The target is the antitoxin HicB from Actinomycetaceae. Its binding site spans a stretch of β-sheet and the helical surface beside it, and the binder is a 64-residue miniprotein of three helices.

Target sequence: MTAKTPKTSKTQKMTNVTAHAIRENGWWVADFTCDGKEYGTQAKRLDQLVDMVKDASALMTGRPEDTFDVHIVVDMAEYISEVEKYKEAAAQARDAEAKVAAASRSAVAKLKKANLGVRDIATLMGVSPQRVSQLAHA

Starting binder: SPKEELLALMEEFKDDNGFYERIQEMVQEKYDEAIAGGGDQEAIDKVYEKFIKMLEKVKKNAKQ

The predicted pose of the binder on its target:
């Protein structure tokens, strides 16, 4: 569980804590620095780790738990590379979807100017007549 | 006692990624802080109780 901005939004001072997490023996082990001193905790899941870092920071500093903004940096260079490859591929897929949407709108607009009916446009584009109508009103 | 309960909980994590040693250092720091501030046994017991609560949460989360 990641706690975000406190419930009360007045000028509450927030402390940023960056925790470096490694995977070890089935645990996520976090090391972090708070008020110039190094501390640690662990959890089975990364979302639980955020809560544990907040708990430990509050315990060691005496400040309320909700005054800490925790950021987890995962120190698994090989696995981070694979996640980055996935994110890049996902971004390229989104870009391709945007290009298809734009090309689809342009094609419908041009074919309508050529006085083709919705069903003929749908056949040419390989989509449903309903989809052609949606694209024409976009 | 809170001290005995804390020590028993810490033993459950012995040889577990250096966690036992990390918790020992943190407990010692808060203990020393309480002593330096003139704390009595009640203040020291509260330090132990806070660590007990934290370690119990680590255990509880691990079962999920």
């Amino acid at each position: 569980m990641t706690a975000k901005t406190p419930k009360t939004s007045k000028t509450q001072k927030m402390t940023n804590v960056t925790a470096h997490a490694i995977r070890e023996n089935g645990w996520w082990v976090a090391d972090f620095t708070c008020d110039g001193k190094e501390y640690g905790t662990q959890a089975k899941r990364l979302d639980q780790l955020v809560d544990m870092v907040k708990d430990a920071s509050a315990l060691m500093t005496g400040r309320p738990e909700d005054t800490f903004d925790v950021h987890i940096v995962v120190d698994m260079a090989e696995y981070i590379s694979e996640v980055e490859k996935y994110k890049e591929a996902a971004a390229q897929a989104r870009d391709a979807e945007a290009k298809v949407a734009a090309a689809s709108r342009s094609a419908v607009a041009k074919l309508k100017k050529a006085n083709l009916g919705v069903r003929d446009i749908a056949t040419l584009m390989g989509v449903s007549p309903q989809r052609v109508s949606q694209l024409a009103h976009a | 006692s809170p001290k005995e309960e804390l020590l028993a909980l810490m033993e459950e994590f012995k040889d577990d990624n250096g966690f036992y040693e990390r918790i020992q250092e943190m407990v010692q720091e808060k203990y020393d802080e309480a002593i330096a501030g003139g704390g009595d046994q009640e203040a020291i017991d509260k330090v132990y109780e806070k660590f007990i609560k934290m370690l119990e949460k680590v255990k509880k989360n691990a079962k999920q």

The binder's second helix lies along the target strand carrying Tyr39 to Gln42. Its third helix follows the target's helical face from Gln48 to Met60, and the loop after its first helix sits near the target's Glu24 and Trp27. All structures and binding outcomes here are computed predictions, not measurements.

## A62W

Ala62, at the end of the binder's third helix, rests against the target's Trp27 and Lys44. When A62W is applied, binding should weaken. The indole also reaches the target's Gly26, but the binder's loop loses hydrogen bonds to Asn25 and Trp27, suggesting that the bulk displaces it.

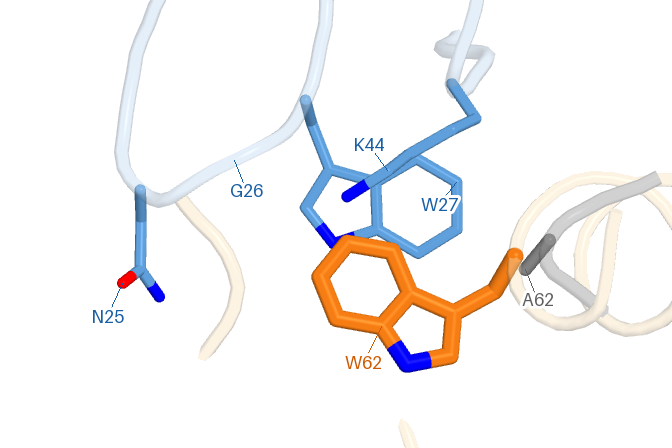
A62W near Trp27 and Lys44, with the old side chain gray, the new one orange and target residues blue. Each close-up shows one of several predicted models, with close polar atoms joined by dashes; some don't hold up in repeat predictions, and the text doesn't count them.

## V58T

The binder's Val58, in helix 3, touches the target's Trp27 and Met52. With V58T in place, predicted binding stays about level. Threonine keeps only the Trp27 contact, and its similar shape seems sufficient.

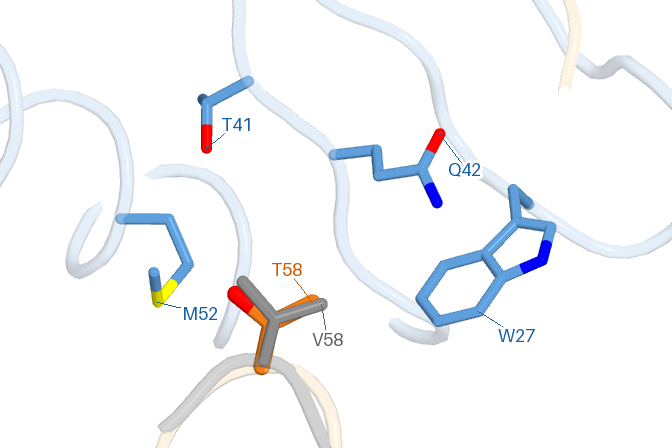
V58T beside the target's Trp27 and Met52.

## F19V and K50H

In the binder, Phe19 of helix 2 covers the target's Thr41 and Gln42, while Lys50 of helix 3 leans on its Leu59. With F19V and K50H together, modelled binding suffers badly. No reliable pose emerges, and this mutant cannot separate the two effects.

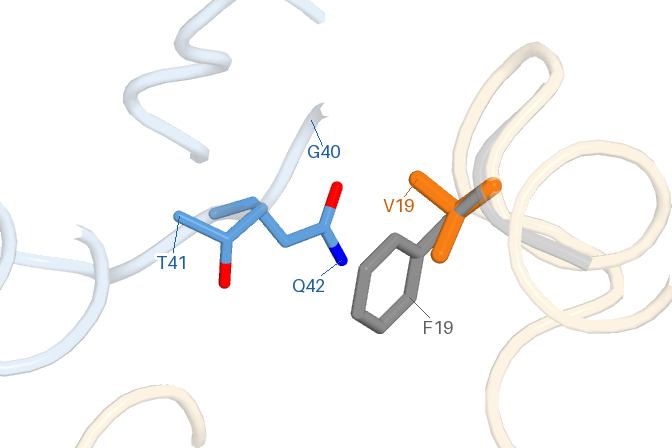
F19V, overlaid on the baseline pose, near the target's Thr41 and Gln42.

## A62Y

A62Y replaces the binder alanine that touches the target's Trp27 and Lys44. Binding should weaken. Tyrosine retains both neighbours, but the binder's Phe13 and Asp16 lose contacts with Trp27. As with tryptophan, a large ring probably crowds this corner.

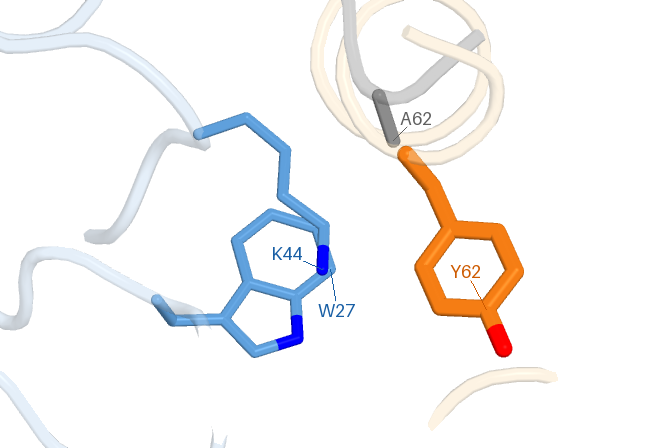
A62Y beside the target's Trp27 and Lys44.

## E29W

Glu29, in the binder's second helix, forms a salt bridge with the target's Lys37, hydrogen-bonds to Tyr39 and touches Met60. With E29W in place, predicted binding falls sharply. Tryptophan touches all three, plus Glu38, but makes neither polar interaction. Extra surface appears a poor substitute for a polar group here.

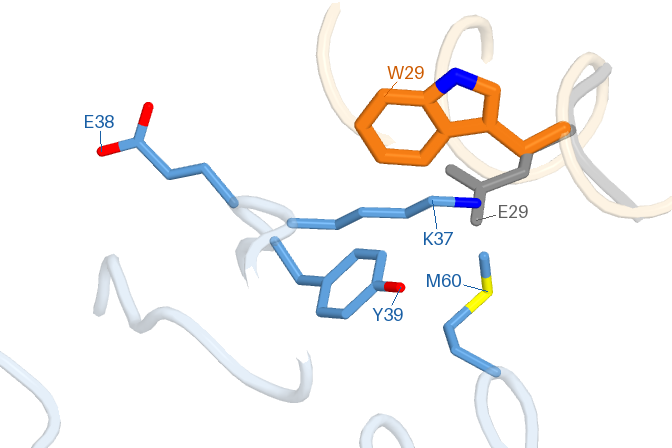
E29W among the target's Lys37, Glu38, Tyr39 and Met60.

## K50F

The binder's Lys50 lies against the target's Leu59. Under K50F, computed binding suffers severely. Although phenylalanine is a natural partner for leucine, the complex has no dependable pose, so contacts cannot explain the loss.

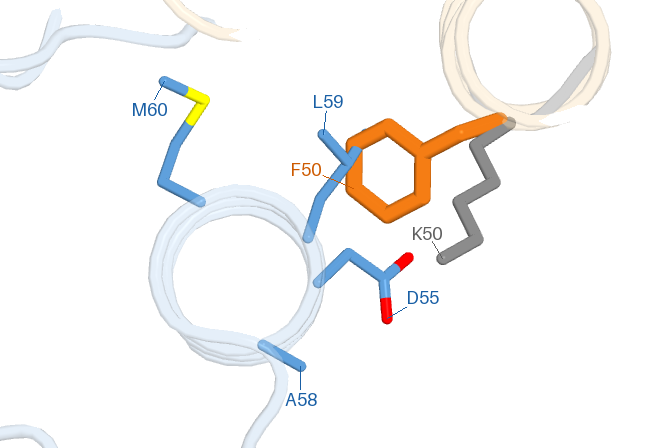
K50F, overlaid on the baseline pose, near the target's Asp55 and Leu59.

## R22F

Arg22, in the binder's second helix, pairs with the target's Asp31 and lies over Tyr39 and Gly40. When R22F is applied, binding should strengthen. The salt bridge goes, but the ring covers all three residues and Glu38. A flat face probably suits the strand surface that glycine leaves open. This mutant becomes the baseline.

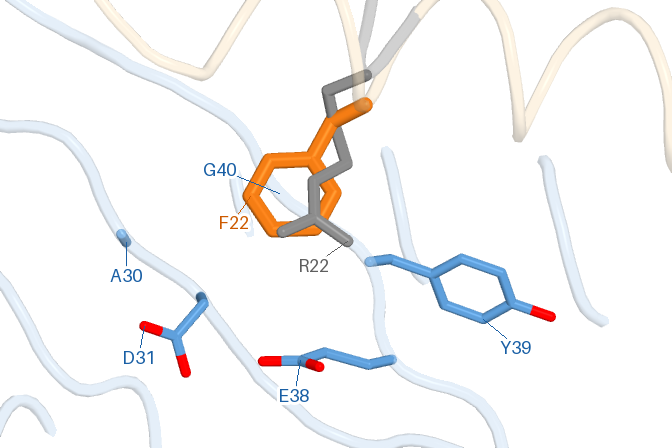
R22F over the target's Asp31, Glu38, Tyr39 and Gly40.

## N17P

The binder's loop residue Asn17 touches the target's Glu24 and Val29 and hydrogen-bonds to Gln42. With N17P in place, expected binding holds roughly level. Proline only grazes the target's Asn25, but nearby binder residues gain contacts with Asn25 and Trp27, which may compensate.

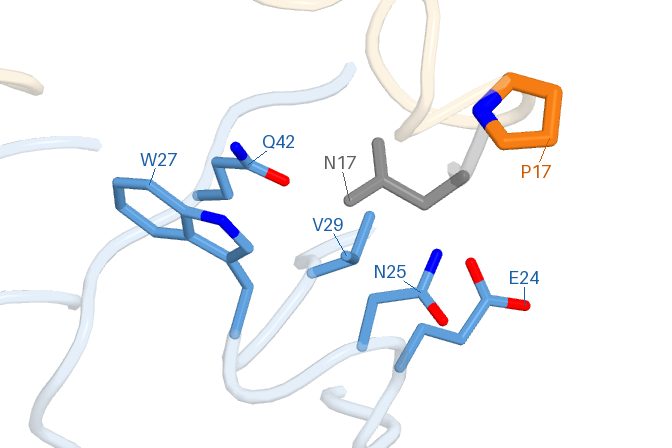
N17P near the target's Glu24, Asn25 and Gln42.

## D16N

The binder's Asp16 makes a backbone hydrogen bond to the target's Asn25. Under D16N, predicted binding is essentially unaffected. Asparagine meets the target's Trp27 and bonds to Gln42, while the binder's Asn17 loses its contacts, apparently an even trade.

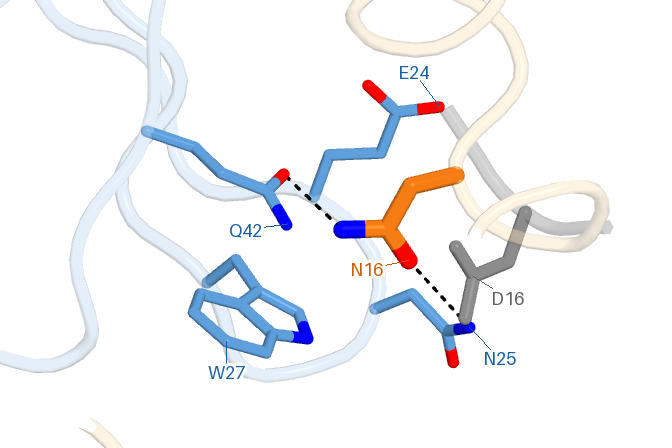
D16N near the target's Asn25, Trp27 and Gln42.

## G18Y

Gly18, at the start of the binder's second helix, just brushes the target's Glu24. When G18Y is applied, binding should tighten. Tyrosine settles against the target's Ile22 and Glu24, and the binder's loop exchanges its Asn17 contacts for Asp16 hydrogen bonds. The ring probably helps by covering sheet that glycine cannot reach. G18Y joins R22F in the baseline.

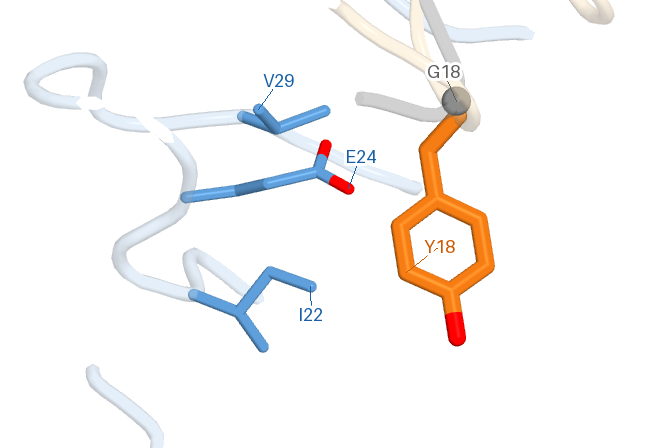
G18Y beside the target's Ile22, Glu24 and Val29.

## V58D

The binder's Val58 still touches the target's Trp27 and Met52. With V58D in place, modelled binding falls. Aspartate keeps both contacts and hydrogen-bonds to the target's Gln42, but that probably cannot repay the cost of placing a charge among nonpolar groups.

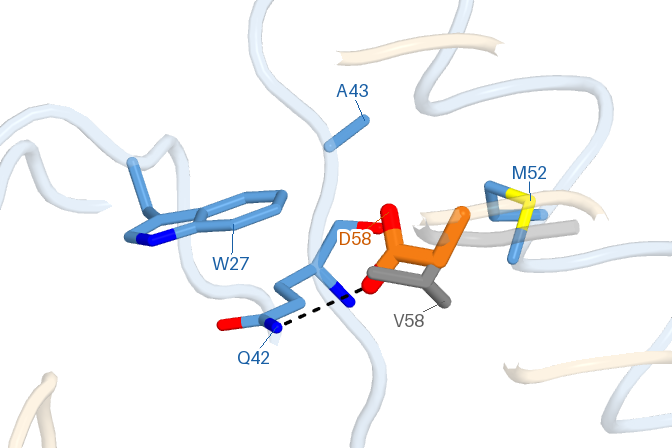
V58D among the target's Trp27, Gln42 and Met52.

## E29Q

The binder's Glu29 bridges to the target's Lys37 and contacts Tyr39 and Met60. Under E29Q, computed binding hardly changes. Glutamine loses Lys37 but keeps Met60 and the Tyr39 hydrogen bond. The charge thus looks dispensable, and tryptophan's penalty more likely reflects its bulk or the missing hydrogen bond.

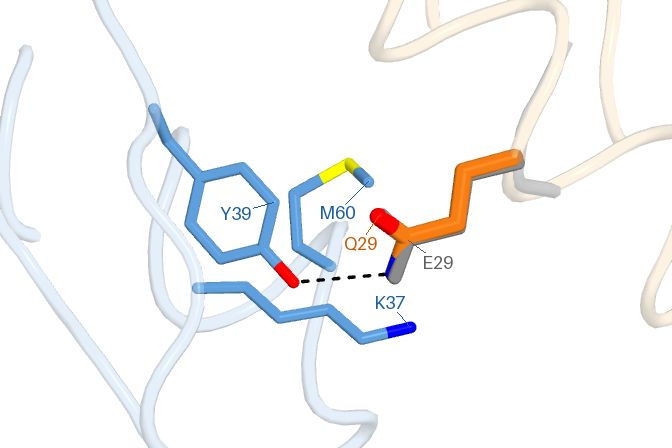
E29Q beside the target's Lys37, Tyr39 and Met60.

## M54H and N61K

On the binder's third helix, Met54 touches the target's Leu59, and the backbone of Asn61 bonds to the target's Gln48. When M54H and N61K are applied, binding should strengthen. Histidine hydrogen-bonds to the target's Thr41 and Asp55 while nestling against Met52, Ala56 and Leu59. Lysine keeps the backbone bond, lies along the target's Gln48 and Met52, and forms a salt bridge with Asp51. Both plausibly suit this acidic helix, though neither can be credited alone. Both enter the baseline.

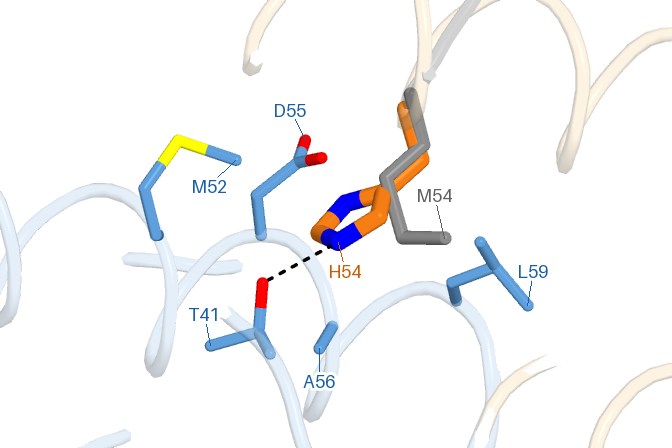
M54H among the target's Thr41, Met52, Asp55 and Leu59.

## D16E and V58M

The binder's Asp16 now contacts the target's Asn25 and Trp27, and its Val58 touches the target's Trp27 and Met52. With D16E and V58M in place, predicted binding stays about level. Glutamate adds a hydrogen bond to Trp27, and methionine extends to the target's Gln42. The contacts do not explain why these additions bring no gain.

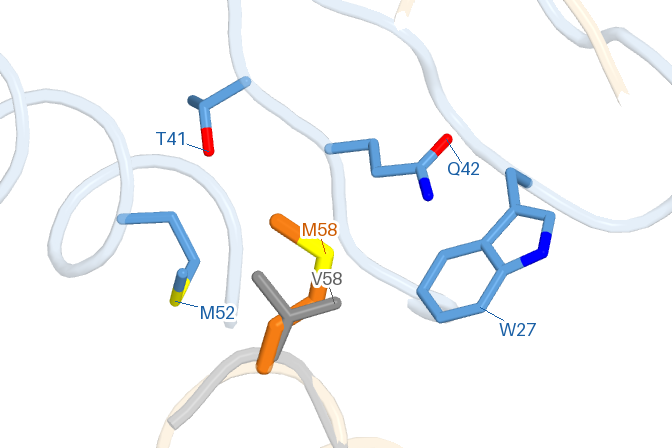
V58M among the target's Trp27, Gln42 and Met52.

## F13K and M26I

Phe13, in the binder's first helix, touches the target's Trp27, while Met26, in its second, lies against the target's Tyr39 and Met60. Under F13K and M26I, expected binding suffers heavily. Lysine finds no lasting partner. Isoleucine keeps both neighbours, but the binder's Glu29 loses its bond to Tyr39. Lost aromatic packing, an awkward branched side chain or both could be responsible.

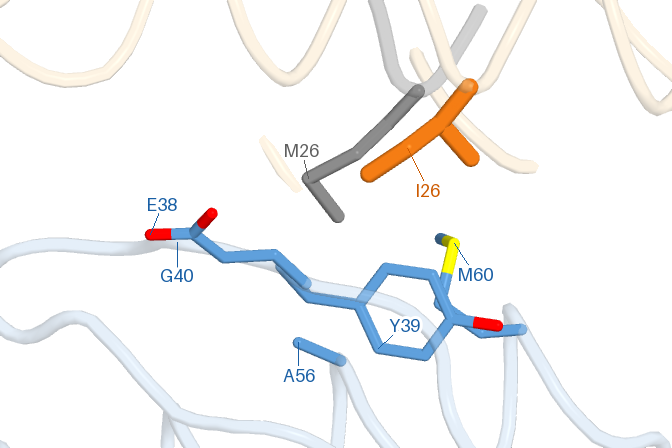
M26I beside the target's Tyr39 and Met60.

## K30I

Lys30, in the binder's second helix, rests on the target's Met60 and hydrogen-bonds to its backbone. When K30I is applied, binding should weaken greatly. Isoleucine still touches Met60 but cannot supply that bond, and the binder's distant Asn17 also loses contacts. The lysine's amino group may help hold the helix in register.

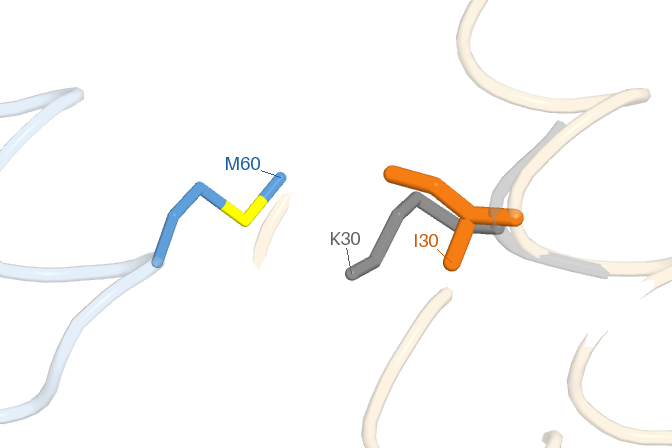
K30I at the target's Met60, with the earlier binder overlaid on the new pose.

## H54N

The binder's His54 bonds to the target's Thr41 and Asp55 amid Met52, Ala56 and Leu59. With H54N in place, modelled binding falls steeply. There is no trustworthy pose to inspect, but asparagine may be too small to span both polar partners and fill the space.

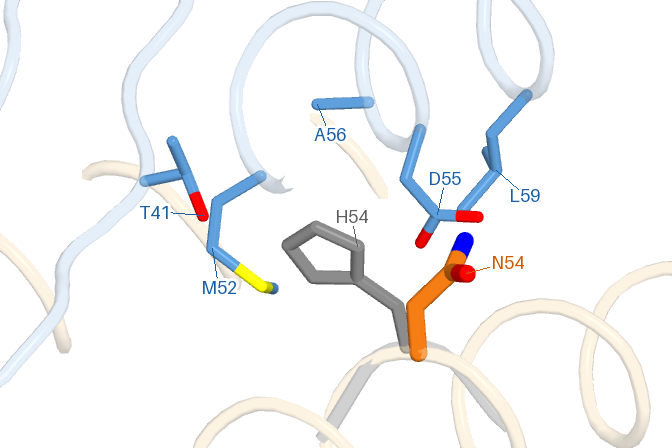
H54N, overlaid on the baseline pose, near the target's Thr41 and Asp55.

## N17K

In this baseline, the binder's Asn17 again contacts the target's Glu24, Val29 and Gln42. Under N17K, predicted binding is little affected. Lysine merely skims Glu24, while the binder's Asp16 takes over bonding to Gln42, another sign of an adaptable loop.

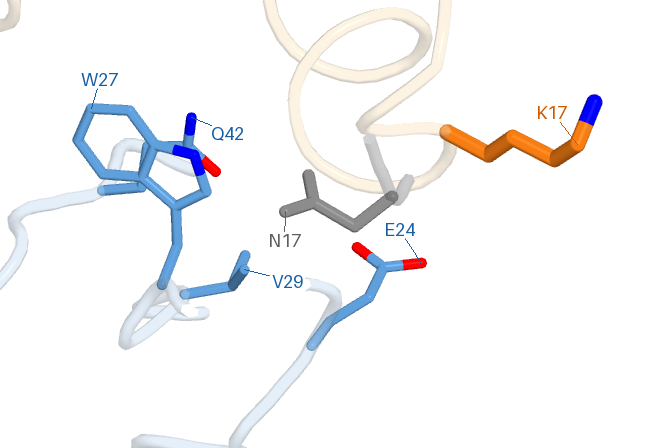
N17K near the target's Glu24, Val29 and Gln42.

## F22H

The binder's Phe22 covers the target's Asp31 and Glu38 through Gly40. When F22H is applied, binding should remain much the same. Histidine stays over Tyr39 and Gly40 and hydrogen-bonds to Asp31, consistent with a preference for a flat ring. The baseline keeps phenylalanine.

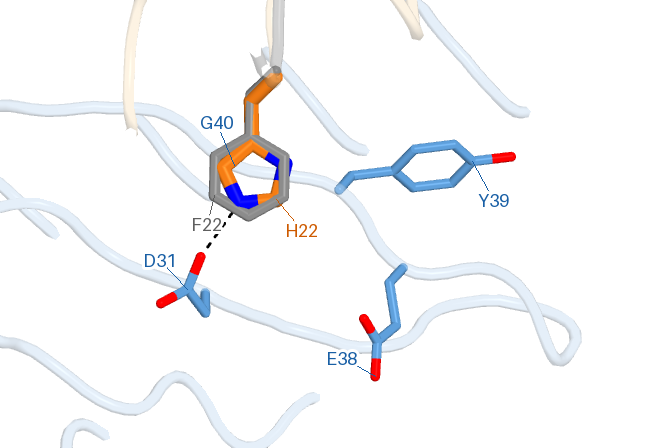
F22H over the target's Asp31, Tyr39 and Gly40.

## What HicB wants from a binder

The best design carries G18Y, R22F, M54H and N61K. It is predicted to bind far better than the start, with a confidently modelled interface.

Final binder: SPKEELLALMEEFKDDNYFYEFIQEMVQEKYDEAIAGGGDQEAIDKVYEKFIKHLEKVKKKAKQ

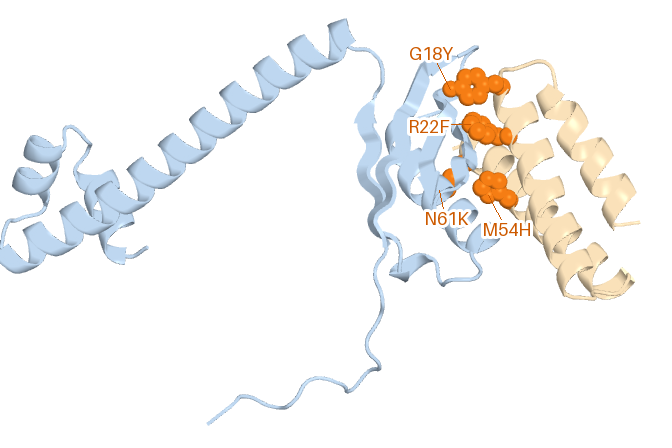
The final complex, with the target pale blue, the binder pale orange and side chains that differ from the start as orange spheres.

Along the binder's second helix, the predictions favor rings against the target's sheet: tyrosine at 18, which finally rests on the target's Val29, and phenylalanine or histidine at 22. Further along, they favor glutamate or glutamine at 29 to bond with the target's Tyr39, and lysine at 30 for the backbone of its Met60.

On the third helix, they favor lysine at 50, histidine at 54 bridging the target's Thr41 and Asp55, an uncharged residue at 58 and a small alanine at 62. Lysine at 61 is supported only alongside histidine at 54. The binder's Phe13, Phe19 and Met26 look worth keeping, though each is changed only in a double mutant, while loop positions 16 and 17 are permissive.

The predictions disfavor large aromatics at 29, 50 and 62, aspartate at 58, isoleucine at 30 and asparagine at 54. Added bulk seems to pay where it covers open sheet, and to cost where it crowds the target's Trp27 or removes an anchoring hydrogen bond.